A minibinder against Limulus brevican core protein-like isoform X1

A histidine stands on a helix of the target, brevican core protein-like isoform X1 from Limulus polyphemus, offering both a ring to pack against and a hydrogen-bonding partner. The rest of the site takes in hydrophobic residues on that helix and nearby strands, several loops, and the phenylalanines that end the chain.

Target sequence: MTRFFGVWSQLRTCKDRPCRHGGHCIEKTPDLRDSNGFRCDCGFGFSGPTCEMPIPPYVPFGNSFFKLSDSKMMWNQSKAACEEEGAHLAVVPDSATNDFLKHLINTTYEGFPSSHWIGVKRLKECNYTTIHGFTDWAPGQPVCNYDCVHLWSASNLMWDDTDCKHLFNYICEITFF

Starting binder, 70 residues: MAKRKYSSGPMNPEERENLELQMEMTRMYIAYLEEEIARLGGGAPKVTRSLLPYQQADLADLEEEYKARQ

The two are predicted to dock like this:
């Protein structure tokens, strides 16, 4: 129990583990703007005094948060841009995630949706870095000549392998856990 | 919106905590969306308006799982 400005109150500190969602807790001296004995350095995707609020434009779904890019980049640049934010290019492990991402794309843009890079890349021949074997290849795809995979705007956002140097939008993901 | 699938049988403590966290986060995001729609009114972006029912359906699925797996 710590007395503060003549009012009996229980001082909150990092011992209480007040920072939610993996925020880094830093001990501090209470002041007029904040009577807590801590502050939180929130991870990407959260804000507020205890990291309790999500930060747009990341949108929660399942165990993850997803963000559509504002800019178009080559696949490697897209991967690096997501990583700079503490995210990764989105992985698509099941139909529920796939349907959610299509919905997010289809409702975000005025007019027709753009193609979006995802975190699926060719390993060898026709083998790709899929999760749990889930795919949503457009008809006739993959052609297996290209290394990078996008949600293909011209094919109802089904998957297409294509040249990694195309400039597309991309999807970043933060996995919560 | 595809309906979530979940394991049968009671949750272990880690599963319960993760599900409670997901529900809490989903509730917070729904509140955020409701506040934005109220603030912007008819000017709220299409994505914001469409995400609200999506998140509400997801919360309902999470709550169903939580209740069923006591």
């Amino acid at each position: 129990m710590t007395r503060f400005f003549g009012v009996w109150s229980q001082l909150r500190t990092c011992k209480d583990r007040p920072c939610r969602h993996g925020g880094h807790c830093i001990e501090k001296t209470p002041d007029l703007r904040d009577s807590n004995g801590f502050r939180c350095d929130c991870g990407f995707g959260f804000s507020g005094p205890t990291c309790e609020m999500p930060i747009p434009p990341y949108v929660p779904f399942g165990n993850s948060f997803f963000k559509l890019s504002d800019s178009k980049m080559m696949w490697n640049q897209s991967k690096a841009a997501c990583e700079e934010e503490g995210a990764h290019l989105a992985v698509v492990p099941d139909s529920a995630t796939n349907d959610f991402l299509k919905h997010l794309i289809n409702t975000t843009y005025e007019g027709f949706p753009s193609s979006h890079w995802i975190g699926v890349k060719r390993l060898k021949e026709c083998n790709y870095t899929t999760i749990h074997g889930f795919t949503d290849w457009a008809p006739g795809q993959p052609v297996c000549n290209y290394d990078c995979v996008h949600l293909w705007s011209a094919s109802n956002l089904m998957w297409d392998d294509t040249d990694c140097k195309h400039l597309f939008n991309y999807i970043c993901e933060i996995t919560f856990f | 919106m595809a309906k979530r699938k979940y394991s049968s049988g009671p949750m272990n403590p880690e599963e319960r905590e993760n599900l409670e966290l997901q529900m809490e986060m989903t509730r917070m995001y729904i509140a955020y969306l409701e506040e934005e729609i109220a603030r912007l009114g008819g000017g709220a972006p299409k994505v914001t308006r469409s995400l609200l029912p999506y998140q509400q359906a997801d919360l309902a699925d999470l709550e169903e799982e939580y209740k069923a797996r006591q």

All structures and effects here come from computational prediction, and none has been confirmed by experiment.

The binder meets the target mainly through two helices. On helix 1, Asn18 and Leu21 lie against target Phe177, Gln22 hydrogen-bonds to target Asn63, and Met25 rests on target Phe65. On helix 2, Ser50 and Tyr54 engage that histidine, target His103, while Val47 pairs its backbone with that of target Thr107. Each mutant is made from the best design so far and compared with it.

The first mutant, with lysine in place of binder Arg4 and phenylalanine in place of Tyr29, is predicted to impair binding. Arg4, in the N-terminal loop, only grazes target Gly62, whereas Tyr29 on helix 1 sits against target Pro54, Val59 and Pro60. The lost hydroxyl may matter, but the mutant cannot be placed reliably on the target and neither swap is tested alone.

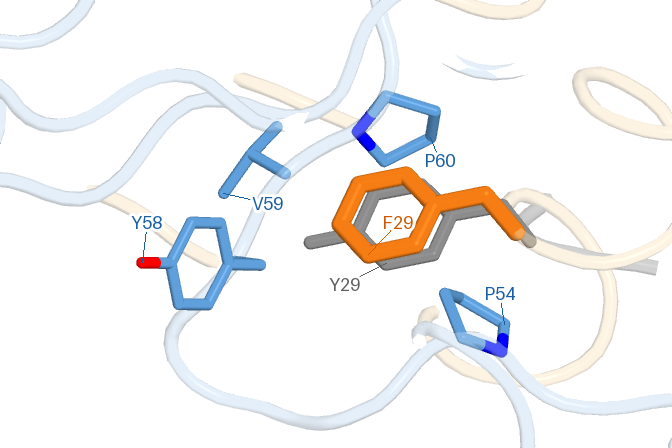
Phenylalanine (orange) in place of binder Tyr29 (gray), with target Pro54, Tyr58, Val59 and Pro60 in blue. Only one of the repeated predictions is pictured each time, with dashes for its possible hydrogen bonds; the text counts only contacts that most of the models share.

Tryptophan in place of binder Asn18 is predicted to impair binding severely. The asparagine lies against target Phe177, and with tryptophan no dependable arrangement of the complex emerges. A bulky indole probably needs more room than this part of helix 1 has.

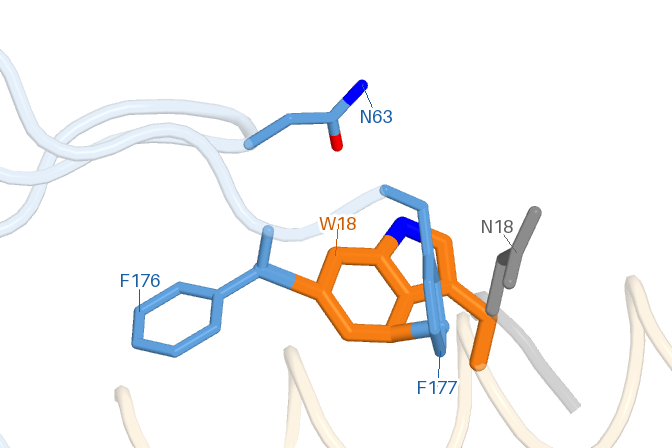
Tryptophan in place of binder Asn18, with target Asn63, Phe176 and Phe177.

Phenylalanine in place of binder Met1, together with asparagine in place of Lys46, is predicted to impair binding. Met1 has no lasting contact, while Lys46 on helix 2 leans on target Thr107. A shorter side chain might give up that packing, though the mutant's position is uncertain and either swap could be responsible.

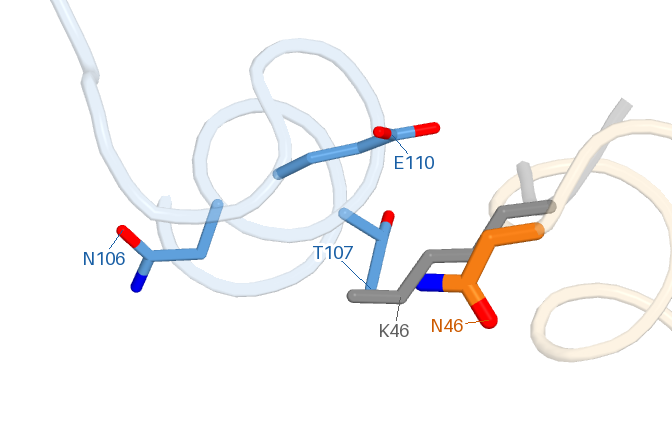
Asparagine in place of binder Lys46, with target Asn106, Thr107 and Glu110.

Putting leucine in place of binder Ala2 is predicted to impair binding. This loop alanine touches target Ala96, and the leucine mutant has no well-defined placement. The spot may accommodate a methyl group more easily than a larger, branched side chain.

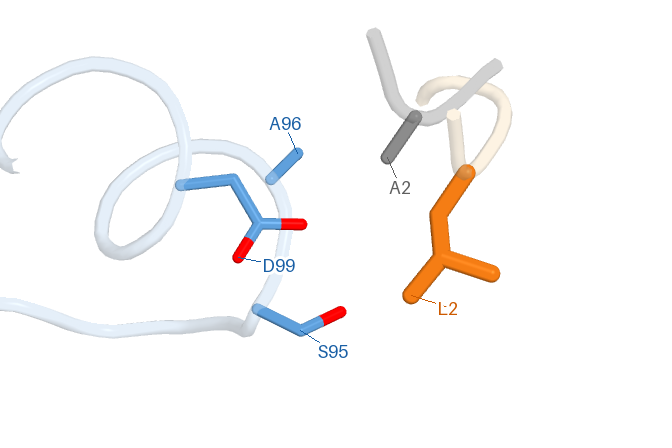
Leucine in place of binder Ala2, with target Ser95, Ala96 and Asp99.

Serine in place of binder Asn18 is predicted to improve binding. Where asparagine rests on target Phe177, serine hydrogen-bonds to target Asn63. Hydrogen bonds also appear from the backbone of binder Ala2 to target Asp99, and from binder Tyr54 to the backbone of target Phe100. Given the tryptophan result, a small polar residue here seems to let the binder settle better. Ser18 is carried forward.

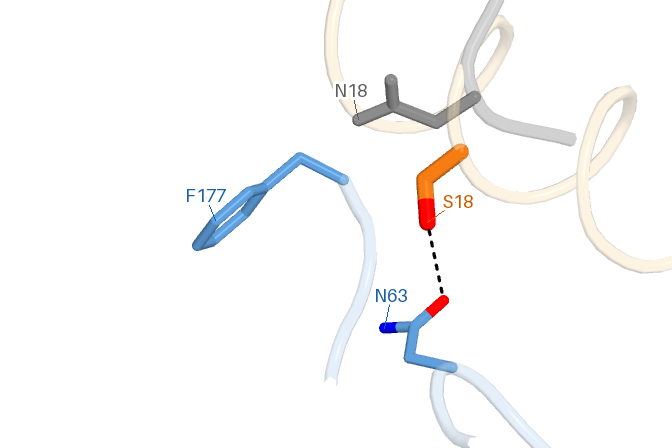
Serine in place of binder Asn18, with target Asn63 and Phe177.

On helix 2, histidine in place of binder Tyr54 is predicted to impair binding. Either ring contacts target Phe61, Phe100 and His103, but histidine lacks the hydrogen bond to the Phe100 backbone. Being shorter and more polar, it probably fills this aromatic patch less well.

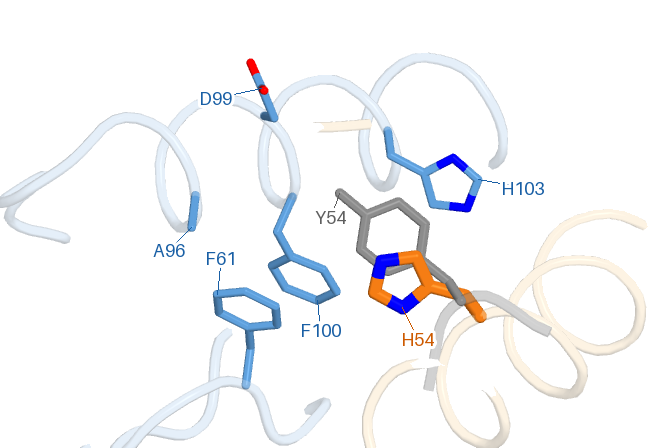
Histidine in place of binder Tyr54, with target Phe61, Phe100 and His103.

A mutant with glutamate in place of binder Gly9 and asparagine in place of Glu14 is predicted to improve binding. Neither position, one in the loop and one on helix 1, holds a stable contact before or after, so the contacts do not explain the gain. Both swaps are kept.

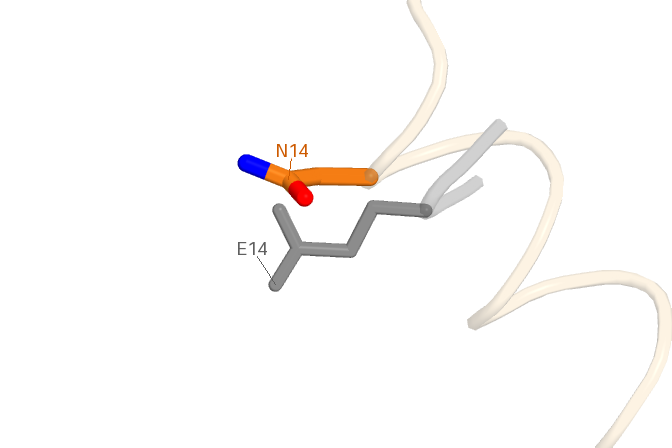
Asparagine in place of binder Glu14, with no target residue near enough to show.

Lysine in place of binder Ser8, paired with tyrosine in place of Asp58, is predicted to improve binding. Loop position 8 has no consistent contact either way. On helix 2, the tyrosine keeps the aspartate's contact with target Phe61 and adds a hydrogen bond to the backbone of target Gly62. An aromatic ring plausibly suits a phenylalanine neighbor better than a carboxylate does, although the two swaps are not separated. Both join the best design so far.

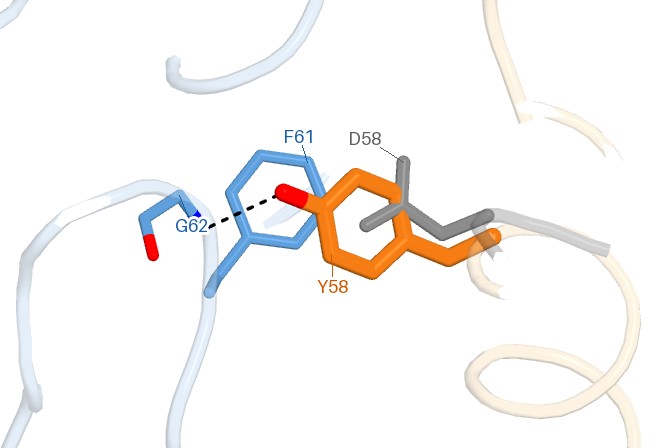
Tyrosine in place of binder Asp58, with target Phe61 and Gly62.

Combining tryptophan in place of binder Leu51 with serine in place of Tyr58 is predicted to impair binding greatly. Leu51 nestles against target Val59 and Leu104, and binder Tyr58 engages target Phe61 and Gly62. The mutant yields no trustworthy complex. Crowding by the tryptophan, loss of the tyrosine ring, or both could be the cause.

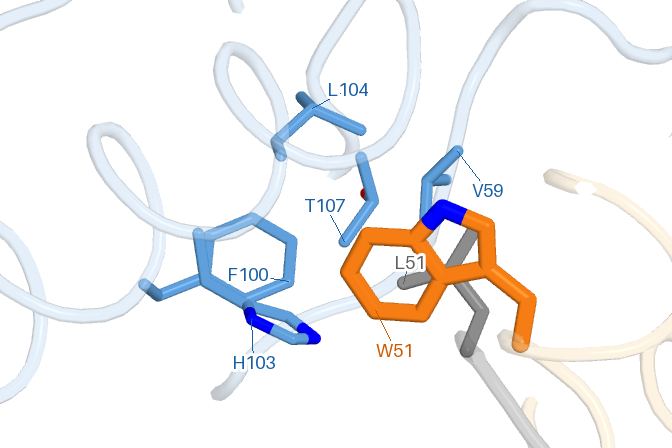
Tryptophan in place of binder Leu51, with target Val59, Phe100 and Leu104.

Leucine in place of binder Tyr54 is predicted to impair binding by a wide margin. Leucine still touches target His103 but loses Phe61 and Phe100, including the backbone hydrogen bond. Along helix 2, binder Lys46 slips off target Thr107, Val47 loses its backbone bond to the same threonine, and Ser50 loses its bond to target His103. Since histidine costs less here, a flat ring seems to help seat the whole helix.

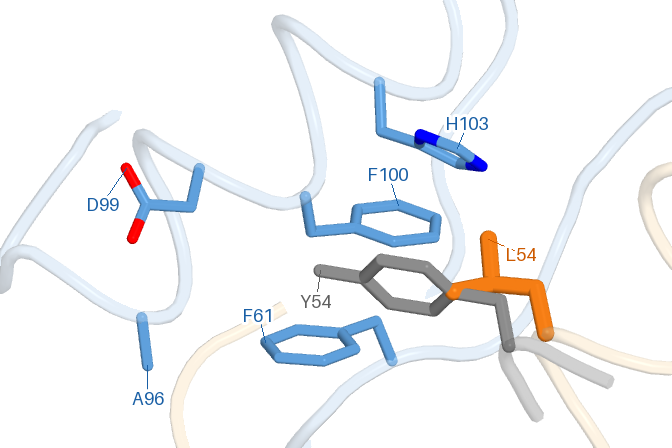
Leucine in place of binder Tyr54, with target Phe61, Phe100 and His103.

Glutamine in place of binder Arg4, along with aspartate in place of Ser50, is predicted to impair binding. Position 4 gives up only a glancing touch on target Ala96. Aspartate keeps the serine's hydrogen bond to target Thr107 but not to His103, and the bonds from binder Val47 and Tyr54 to the target backbone also go. Binder Lys46 shifts from target Thr107 to Glu110, and binder Met28 picks up target Met53. The carboxylate probably unsettles helix 2, though it is not tested alone.

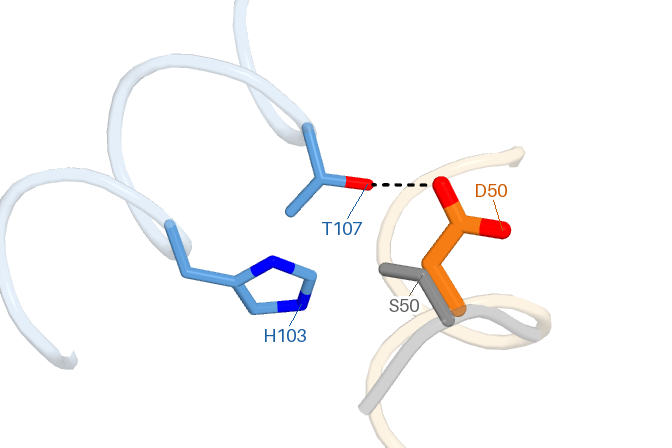
Aspartate in place of binder Ser50, with target His103 and Thr107.

With histidine in place of binder Met28, predicted binding is about the same. The methionine, on helix 1, lies against target Phe46 and Glu52, while histidine finds no steady partner. That packing apparently contributes little. The best design so far keeps Met28.

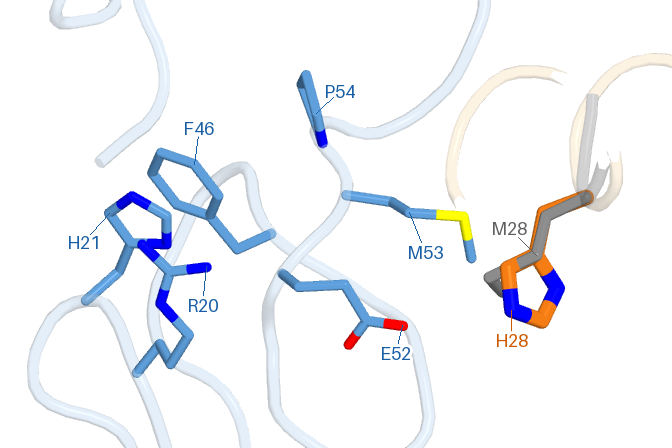
Histidine in place of binder Met28, with target His21, Phe46, Glu52 and Met53.

Phenylalanine in place of binder Met25 and asparagine in place of Tyr58 together leave predicted binding essentially unchanged. Phenylalanine retains target Phe65 and Phe176 and adds His21 and Phe46, and binder Glu17 reaches target Phe177. Asparagine stays on target Phe61 but drops the bond to the Gly62 backbone. A gain may offset a loss, or both swaps may be nearly neutral. Neither is kept.

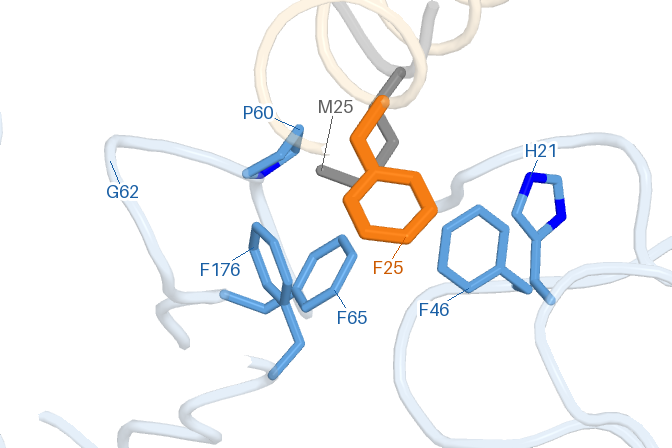
Phenylalanine in place of binder Met25, with target His21, Phe46, Phe65 and Phe176.

In the loop, glutamate in place of binder Ala2 is predicted to impair binding. The alanine now rests on target Asp99, so glutamate brings negative charges close together. Binder Tyr54 also loses its bond to the target Phe100 backbone. Repulsion is a likely factor, and the earlier leucine result suggests that size matters too.

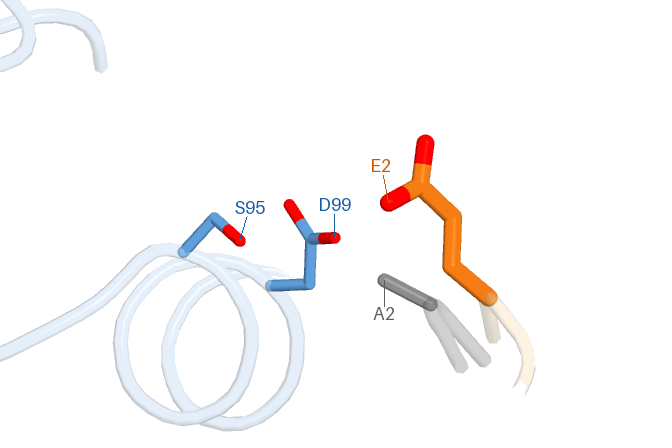
Glutamate in place of binder Ala2, with target Ser95 and Asp99.

A mutant with histidine in place of both binder Gln22 and Gln55 is predicted to impair binding. His22 preserves the contact with target Gly62 and the hydrogen bond to Asn63. His55 preserves the bond to the target Pro60 backbone and, like binder Leu51, gains contact with target Phe100. The visible loss is the bond from binder Ser18 to target Asn63, which may mean that a ring disturbs its neighbors, but neither swap can be singled out.

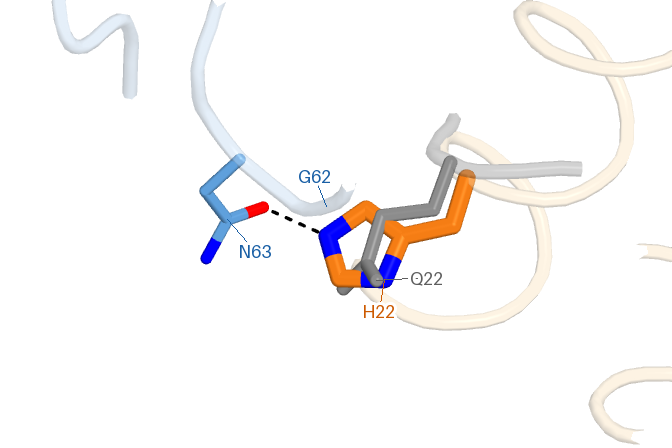
Histidine in place of binder Gln22, with target Gly62 and Asn63.

Tyrosine in place of binder Met25 is predicted to improve binding. It holds the methionine's contacts with target Phe65 and Phe176 and extends to Glu52. More of helix 1 joins in, with binder Glu17, Gln22 and Met28 meeting target Phe177, Phe176 and Met53, respectively. This broader packing seems to outweigh the loss of hydrogen bonds from binder Ser50 to target Thr107 and from binder Tyr54 to the target Phe100 backbone. Phenylalanine also widens the contacts here, but it comes with a second swap, so the hydroxyl's role is unresolved. Tyr25 is kept.

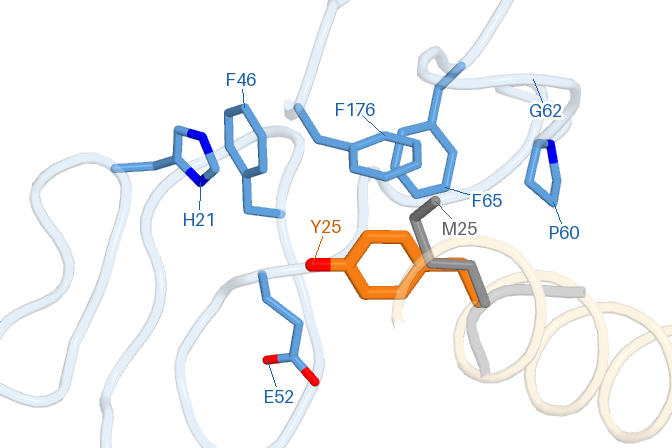
Tyrosine in place of binder Met25, with target Glu52, Phe65 and Phe176.

This mutant is the best design overall, carrying Lys8, Glu9, Asn14, Ser18, Tyr25 and Tyr58. It is predicted to bind far better than the starting binder, and its interface is modelled with confidence.

Final binder: MAKRKYSKEPMNPNERESLELQMEYTRMYIAYLEEEIARLGGGAPKVTRSLLPYQQAYLADLEEEYKARQ

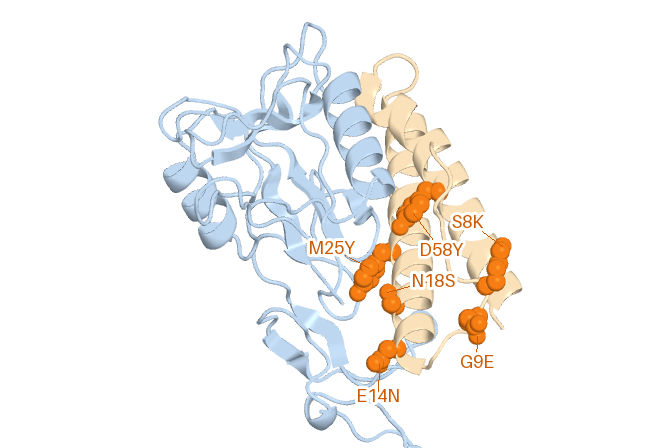
The final complex, with the target pale blue, the binder pale orange and the side chains that differ from the start as orange spheres.

Against this target, the predictions favor aromatic side chains facing its phenylalanines. Binder Tyr54, against target Phe100 and His103, is the clearest case, followed by binder Tyr25 against target Phe65 and Phe176. Binder Tyr58 on target Phe61 has weaker support, since it only changes alongside other swaps. Small polar residues are favored at binder positions 18 and, less certainly, 50, where serines bond to target Asn63 and His103. Binder Gln22, Tyr29, Lys46, Leu51 and Gln55 are worth retaining on the evidence of paired swaps, and the untested Val47 supplies a backbone link, while position 28 looks tolerant. The predictions disfavor bulk at binder positions 2 and 18 and possibly 51, a negative charge beside target Asp99, and a smaller or nonaromatic side chain in place of binder Tyr54.